Researcher: An aspartate interrupts an otherwise greasy strand at this site on the target, the polymerase nucleotidyl transferase domain-containing protein from Arsenicibacter rosenii. The binder is a nanobody, numbered sequentially rather than by an antibody scheme.

Target: MHPIVEQKMASLKQLCEAHKIKSMYLFGSAVDGTFNEQRSDIDFLVRFQDGLRPEEAGQHLLTLQCELEDLFSRKVDLMIERPFRNPYFANSVEATKQMIYAA

Starting binder: QVQLVESGGGLVQPGGSLRLSCVDSRSISSFTIKNWYRQAPGKERELVAALLGRYRTEYADSVKGRFTISRDNAKNTVYLQMRDLKPEDTAVYYCNLEDYFFDEDDPWGQGTQVTVSS

Predicted starting complex, target first:
């Protein structure tokens, strides 16, 4: 896990609690050692706690996306964990993902 | 109710360029996976490019460096910019969306034909 994420773990955990996140993974360049501090985005996968309606989960994603970009002062990709049909993405995620939060 | 319409295909010479368009009327922008597939005659449909979030993209090795996927949110449009086209890029090109919140497949549209021939 790149230090840019590690240094913000306390704030990240508070955001996950506020948005009813069950689990969060970091993946991509922030895990595989290729992170460029001037150019790279930070990539997260999330799972929501059970019982959220789709519209509630959608609102949490929109708000959390903005809060993470503010926290890290850079572009963030926030995605829901699911069986992905895109084999390039599915393989990339499995090769690099690291759990960083669990409720 | 199919909401995706592909356009922008045509006949080009090798080394040429085309930009394909896919209009998405649903306004689901950063939380939908946007894919471009292609199917050549006698071959299976293959994924060539994907826009997986707000910024993350993935490409098939055969098109890496030549194709670029992008989105114009104001127009609800997904693009595939194709450069340095080769005869092996000849295919019908389809767009497809994967909704993160729904587990239903979108139906395939008619696609747009790309033909690369000298």

Modeller: That aspartate is the target's Asp77. On one side lies a helical patch around Leu61 and Leu62, and on the other a stretch from Arg82 to Phe89, rich in arginines and aromatics. Every structure and binding effect we discuss is computed, not measured.

Researcher: With the starting binder as the running best, does p.Ile33Val/p.Gly53Tyr/p.Arg54Ile hurt or help binding?

Modeller: It is predicted to hurt, and no reliable pose emerges. In the starting binder, CDR1's Ile33 rests on target Phe84, while CDR2's Arg54 lies against target Gln65. Neighbouring Gly53 sits close to the target's strand, where tyrosine might crowd it, but the replacements can't be judged separately.

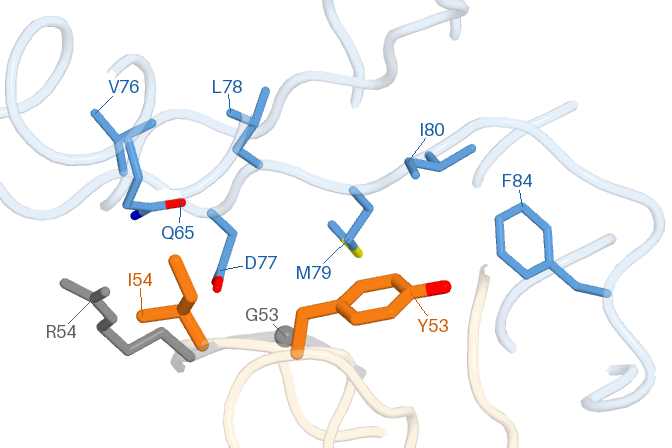
The p.Arg54Ile/p.Gly53Tyr replacements laid onto the earlier pose near target Gln65 and Asp77, with old side chains gray, new ones orange and target residues blue. Here and below, any dashes link polar atoms that lie close in one sampled model; only those that persist from model to model count as bonds in the text.

Researcher: I'm tempted to drop p.Arg56Ile/p.Tyr100Lys/p.Phe101Leu. Would I miss a better binder?

Modeller: No, predicted binding falls sharply, with no dependable pose. Isoleucine cannot reproduce the salt bridge from binder Arg56 to target Asp43. CDR3 also gives up the rings of Tyr100 and Phe101, which cover the hydrophobic surface around target Ile80. Any of these losses could matter.

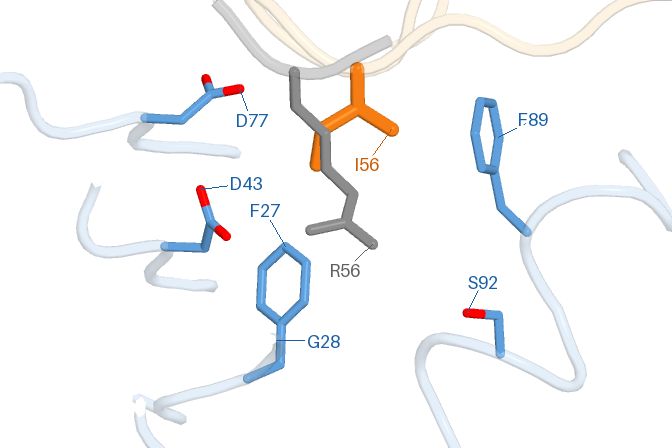
The p.Arg56Ile replacement near target Asp43, Asp77 and Phe89.

Researcher: Is it correct that p.Phe31Tyr/p.Gly53Ala/p.Asp105Phe outperforms the running best?

Modeller: No, its predicted performance is on par, so it isn't kept. Binder Tyr31 covers target Leu61 and Leu62 as phenylalanine does, and Ala53 fits against target Asp77 and Met79. CDR3's Phe105 still meets target Arg85, without the aspartate's salt bridge. Small gains and losses may cancel.

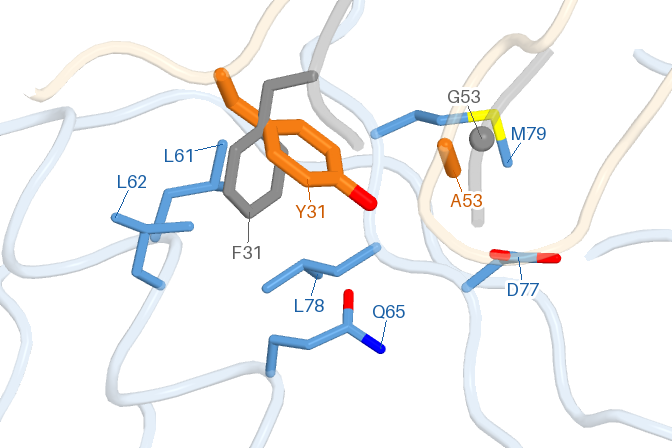
The p.Phe31Tyr/p.Gly53Ala replacements beside target Leu61, Leu62, Asp77 and Met79.

Researcher: Where does p.Glu58Ala/p.Tyr100Arg/p.Phe102Tyr land relative to the running best?

Modeller: Below it in the predictions, without a trustworthy pose. Binder Glu58 and Phe102 only graze the target to begin with. Suspicion therefore falls on position 100, where arginine would bring positive charge to the target's greasy Met79 and Ile80, close to its Arg82.

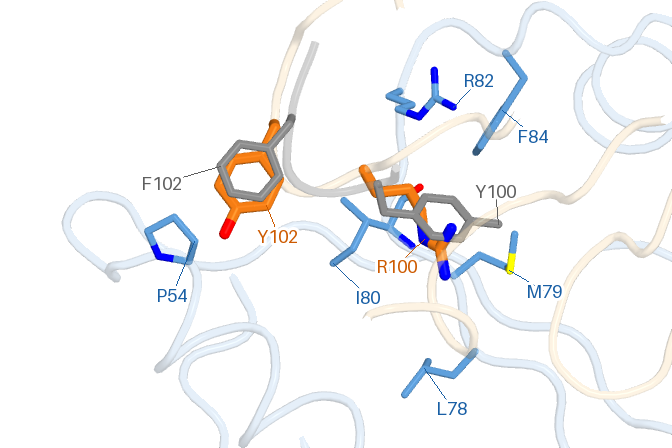
The p.Tyr100Arg/p.Phe102Tyr replacements near target Ile80, Arg82 and Phe84.

Researcher: Does p.Tyr55Arg/p.Arg56Leu/p.Asp99Glu reduce binding?

Modeller: Yes, predicted binding drops steeply and the pose is unresolved. In the running best, binder Tyr55 hydrogen-bonds to target Glu69, and Asp99 bonds through the backbone to target Arg82. Replacing binder Arg56 again removes the partner of target Asp43, a plausible but unproven cause.

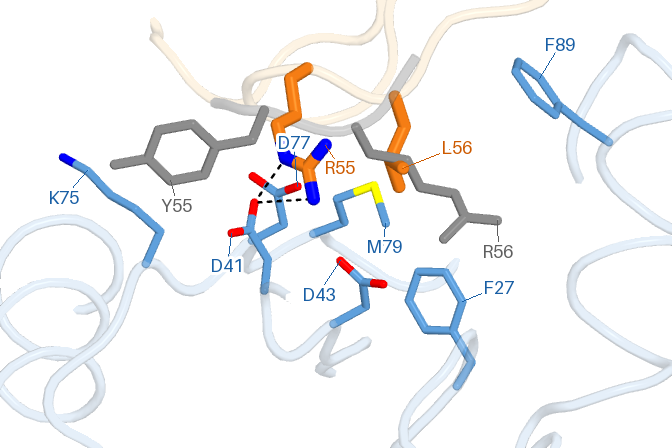
The p.Tyr55Arg/p.Arg56Leu replacements near target Asp43, Lys75 and Asp77.

Researcher: Does p.Tyr55Leu/p.Glu58Ile/p.Phe102Leu help or hurt?

Modeller: It hurts badly in the predictions, leaving no credible pose. Of the residues replaced, only binder Tyr55 has substantial contacts, along target Lys75 to Asp77. Leucine might suit that part of CDR2 poorly, but this doesn't establish that the tyrosine's contacts are needed.

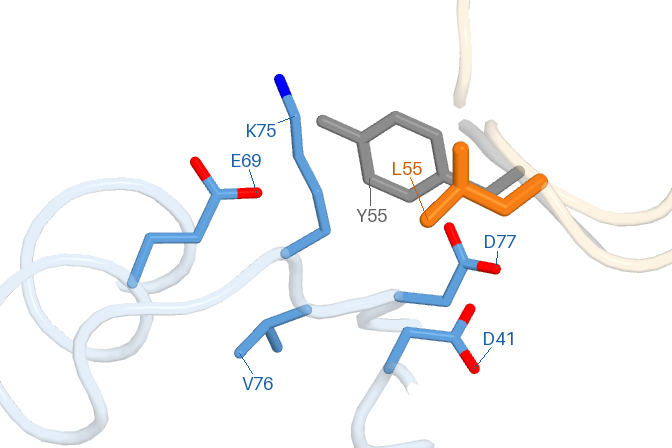
The p.Tyr55Leu replacement near target Glu69, Lys75 and Val76.

Researcher: Would dropping p.Phe31Leu/p.Gly53Arg/p.Phe101Trp mean missing a better binder?

Modeller: No, it is predicted to bind about the same. Binder Arg53 gains salt bridges to target Asp43 and Asp77. Leu31 lets go of target Leu61 and Leu62, while Trp101 takes over that patch and hydrogen-bonds to the backbone of target Leu78. Binder Arg54 and Tyr55 lose hydrogen bonds, so this looks like an even trade. The starting binder stays.

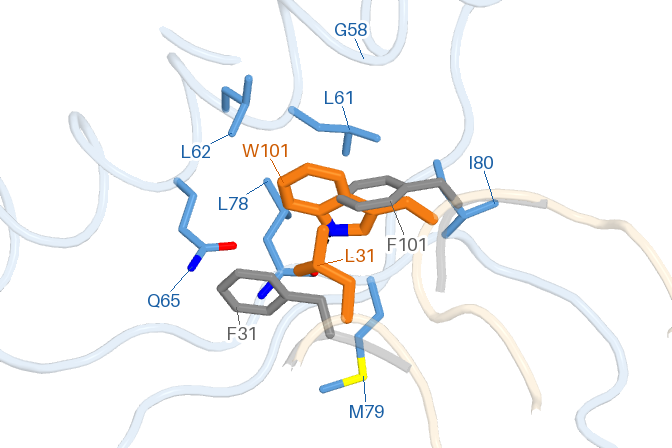
The p.Phe101Trp/p.Phe31Leu replacements near target Leu61, Leu62 and Leu78, with the old binder laid onto the new pose.

Researcher: Is it fair to say p.Asn35Lys/p.Phe101Gln/p.Phe102Leu outperforms the running best?

Modeller: No, it is predicted to underperform, and its placement is uncertain. Binder Phe101 nestles among target Pro54, Ala57, Leu61 and Ile80, a nonpolar surface with little to offer glutamine's amide. Lysine at CDR1 position 35 could also be awkward near target Asn86.

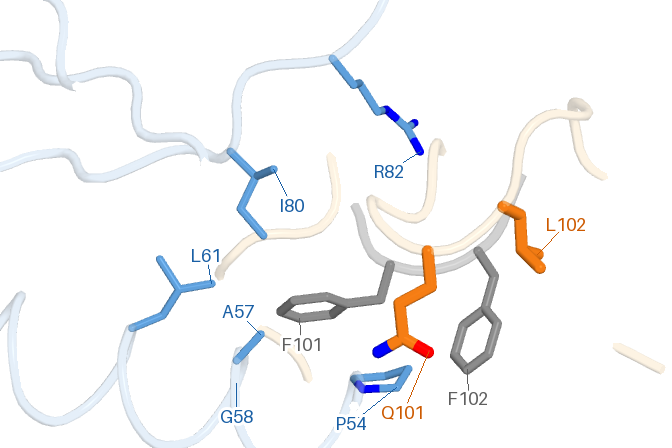
The p.Phe101Gln/p.Phe102Leu replacements near target Pro54, Ala57, Leu61 and Ile80.

Researcher: Where does p.Ser30Arg/p.Ile33Leu/p.Leu52Thr land?

Modeller: Above the running best in predicted binding, so all three replacements carry forward. In CDR1, Arg30 reaches target Leu62, where serine has no lasting contact. Leu33 extends beyond target Phe84 to Met79, Asn86 and Phe89. In CDR2, Thr52 keeps contact with target Phe89 and adds a hydrogen bond to Asp77, which leucine's side chain cannot make. Each could contribute.

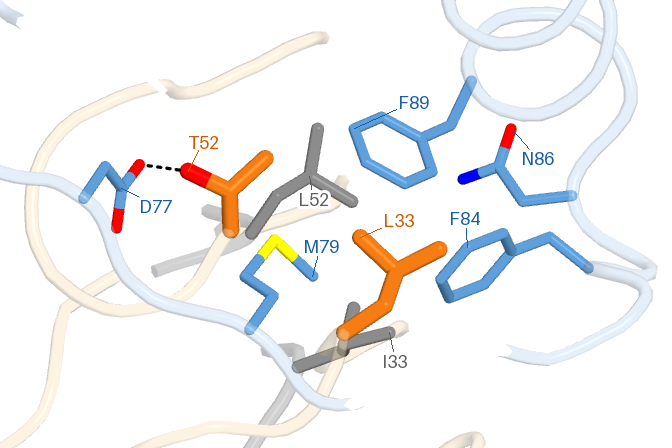
The p.Ile33Leu/p.Leu52Thr replacements among target Asp77, Met79, Phe84 and Phe89.

Researcher: Does p.Arg54Phe/p.Tyr100Met/p.Glu104Asp reduce binding from that new level?

Modeller: Yes, the predictions show a reduction. Binder Phe54 trades arginine's hydrogen bond to target Gln65 for contact with Leu62 and Leu78. Met100 keeps target Ile80 but loses Arg47. The shorter Asp104 gives up glutamate's contact with target Pro83 and the backbone hydrogen bond to Arg85, which may loosen CDR3.

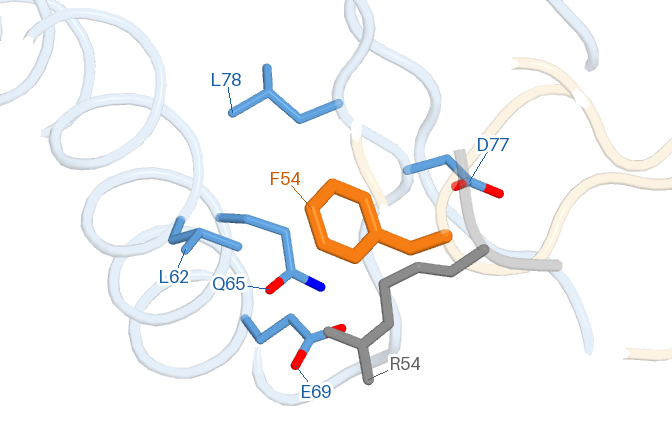
The p.Arg54Phe replacement near target Leu62, Gln65 and Leu78.

Researcher: Does p.Glu58Val/p.Tyr100Met/p.Asp103Pro hurt or help?

Modeller: It is predicted to hurt. Binder Val58 gains contact with target Tyr88, Met100 lies over target Met79 and Ile80, and Pro103 only brushes target Arg82. Elsewhere, binder Ile28 and Phe31 lose some packing, but the contacts don't clearly explain the decline.

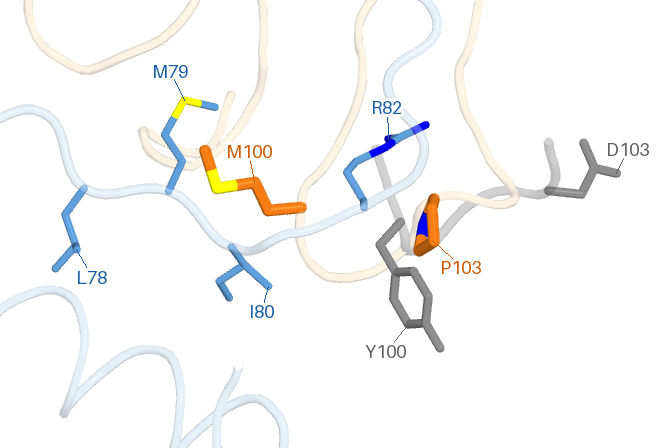
The p.Tyr100Met/p.Asp103Pro replacements near target Met79, Ile80 and Arg82, with the old binder laid onto the new pose.

Researcher: Suppose I drop p.Arg54Phe/p.Tyr100Met/p.Asp103Pro. Do I miss a better binder?

Modeller: Yes, keep it: predicted binding improves, and it becomes the running best. Binder Phe54 spreads across target Leu61, Leu62, Gln65 and Leu78, a largely greasy surface that should suit a ring. Met100 covers target Met79, Ile80 and Phe84, while Pro103 stays peripheral. Each replacement also appears in a losing variant, so the combination seems to matter, as may retaining binder Glu58 and Glu104.

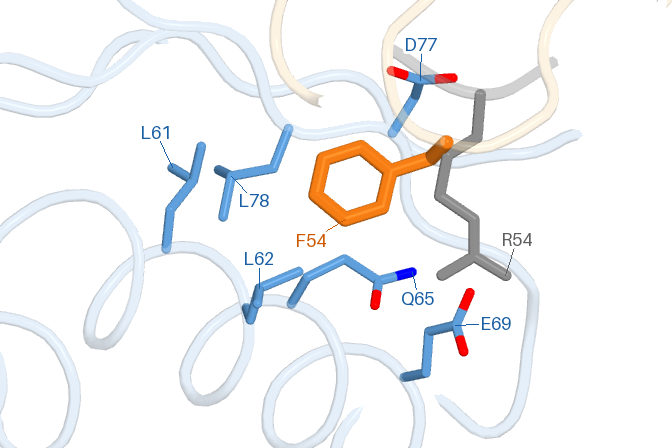
The p.Arg54Phe replacement beside target Leu61, Leu62, Gln65 and Leu78.

Researcher: Is it correct that p.Phe101Met outperforms the running best?

Modeller: No, it is predicted to fall far short. Binder Met101 keeps target Gly58 and Ile80 but loses Ala57, and binder Phe54 slips off target Leu78. This lone replacement suggests that hydrophobicity isn't enough here. A broad, rigid ring probably matters, which fits tryptophan being tolerated earlier.

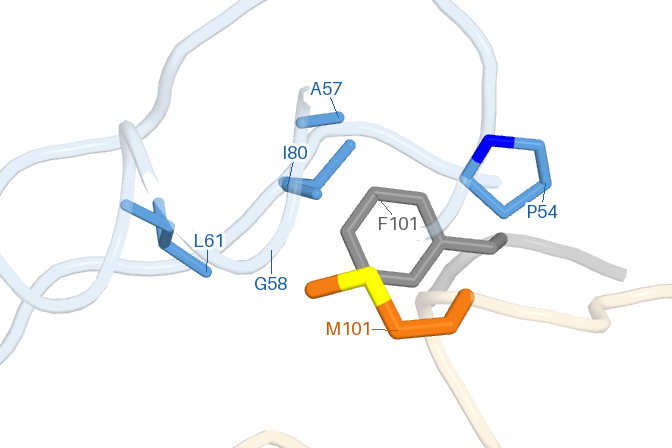
The p.Phe101Met replacement near target Ala57, Gly58 and Ile80.

Researcher: Where does p.Phe102Val land?

Modeller: Below the running best, by prediction. Binder Phe102 now leans on target Pro54, and valine appears too short to reach it. The hydrogen bond from binder Thr52 to target Asp77 also disappears, so the effect may spread beyond CDR3.

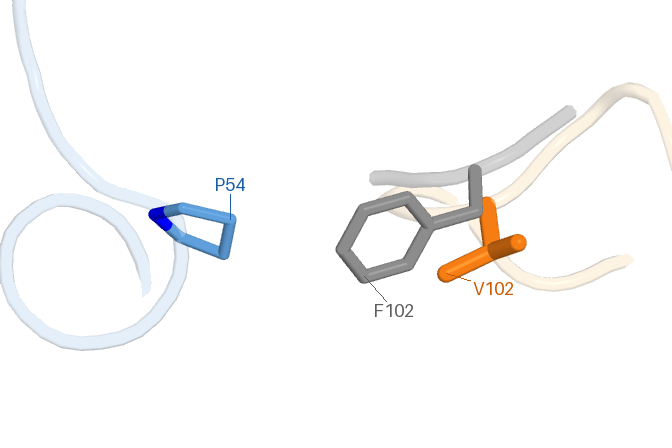
The p.Phe102Val replacement near target Pro54.

Researcher: Does p.Pro103Gln reduce binding?

Modeller: Yes, predicted binding falls markedly. Either residue only skims the target near Arg82, so direct contacts don't explain it. Proline restricts the backbone and may hold CDR3 in a shape that presents the binder's neighbouring hydrophobic side chains well.

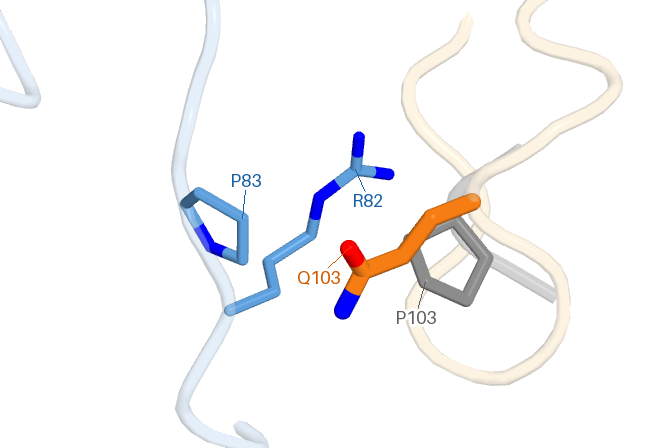
The p.Pro103Gln replacement near target Arg82 and Pro83.

Researcher: Does p.Thr52Arg/p.Phe101Leu/p.Asp106Glu help or hurt?

Modeller: It is predicted to hurt severely. Binder Arg52 swaps threonine's hydrogen bond for a salt bridge with target Asp77, and Glu106 preserves the salt bridges to target Arg82 and Arg85. However, Leu101 loses target Ala57 and Ile80, and binder Leu33 leaves target Asn86 and Phe89. Given the methionine result, the missing ring is a likely contributor.

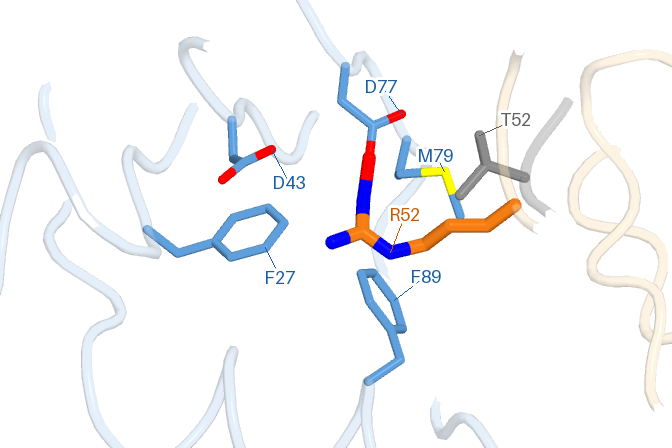
The p.Thr52Arg replacement near target Asp77, Met79 and Phe89.

Researcher: I'm tempted to drop p.Tyr55Gly. Would I miss a better binder?

Modeller: Yes, it is predicted to bind better and becomes the running best. Glycine gives up tyrosine's hydrogen bond to target Glu69 and its contact with Lys75, while binder Leu33 gains target Met79 and framework Tyr37 gains target Pro87. Glycine may let CDR2 turn with less strain. Arginine and leucine, tried here in losing variants, would offer no such freedom.

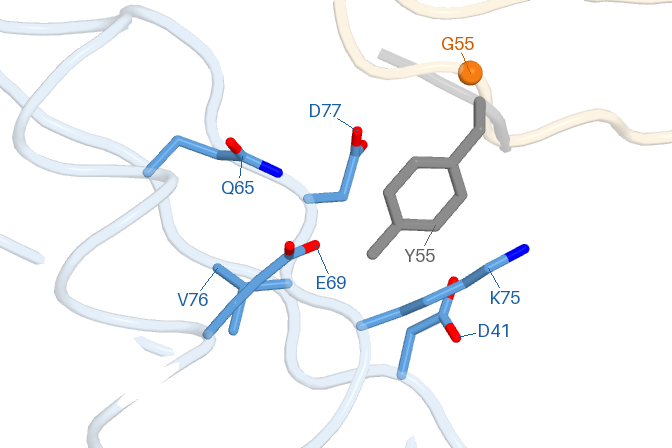
The p.Tyr55Gly replacement near target Glu69 and Lys75.

Researcher: Is it correct that p.Asn35Asp/p.Arg56Lys/p.Glu98Leu outperforms the running best?

Modeller: No, it is predicted to do far worse, with no convincing pose. In the running best, binder Asn35 hydrogen-bonds to target Asn86. CDR3's Glu98 pairs with target Arg82 and bonds to the backbone of Arg85 and Asn86, which leucine's side chain cannot do. Lys56 keeps its charge but may not bridge target Asp43 and Tyr88 as arginine does. The blame can't be divided.

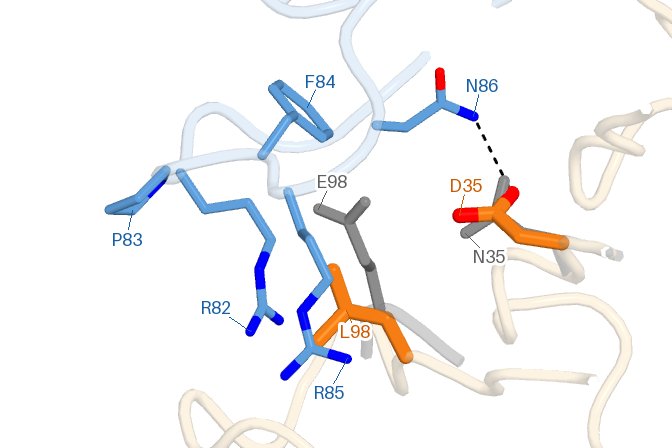
The p.Glu98Leu/p.Asn35Asp replacements near target Arg82, Arg85 and Asn86.

Researcher: Where does p.Arg30Gly/p.Leu33Ile/p.Asn35Arg land?

Modeller: Far below the running best in the predictions, with no settled pose. Glycine removes the side chain that meets target Leu62, and isoleucine may fit less fully than leucine between target Met79, Phe84 and Phe89. A long, charged arginine could also disrupt the pairing with target Asn86. None of these effects is isolated.

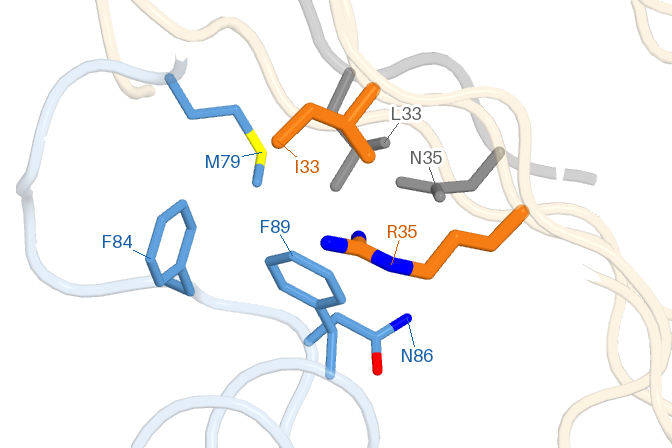
The p.Leu33Ile/p.Asn35Arg replacements near target Met79, Phe84, Asn86 and Phe89.

Researcher: Which design comes out best overall?

Modeller: The one carrying p.Ser30Arg/p.Ile33Leu/p.Leu52Thr/p.Arg54Phe/p.Tyr55Gly/p.Tyr100Met/p.Asp103Pro. It is predicted to bind far better than the starting binder, with a confidently modelled interface.

Its sequence: QVQLVESGGGLVQPGGSLRLSCVDSRSISRFTLKNWYRQAPGKERELVAALTGFGRTEYADSVKGRFTISRDNAKNTVYLQMRDLKPEDTAVYYCNLEDMFFPEDDPWGQGTQVTVSS

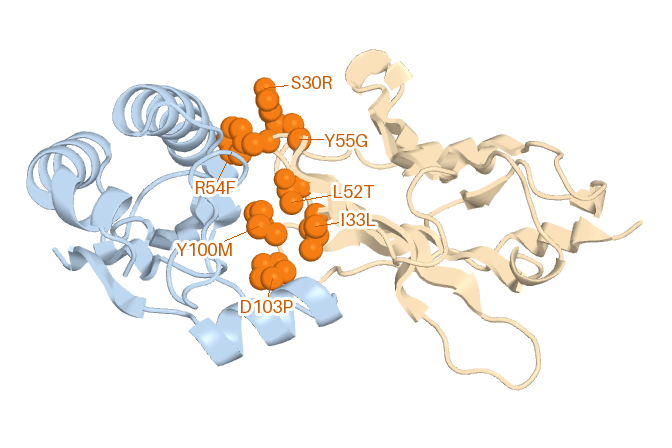
The whole final complex, with the target pale blue, the binder pale orange and side chains that differ from the start as orange spheres.

Researcher: What does this target want from a binder?

Modeller: The predictions favor hydrophobic cover with well-placed polar partners. Binder Phe31 and Phe54 cover the target's Leu61 and Leu62, with Arg30 alongside, while Leu33 and Met100 cover the surface around target Met79. Binder position 101 needs an aromatic ring by target Ala57 and Ile80, and phenylalanine beats valine at 102.

The favored polar pairs are binder Thr52 with target Asp77, binder Arg56 with target Asp43, binder Asn35 with target Asn86, and binder Glu98 and Asp106 with the target's Arg82 and Arg85. Evidence for these comes from modelled contacts and combined replacements, so it is less direct. Glycine at binder position 55 and proline at 103 are each supported by a lone replacement, probably through loop shape.

The predictions argue against losing the ring at 101, putting positive charge at 35 or 100, or replacing the binder's Arg56 or Pro103. An extra salt bridge is no guarantee of better predicted binding, particularly when hydrophobic packing is lost with it.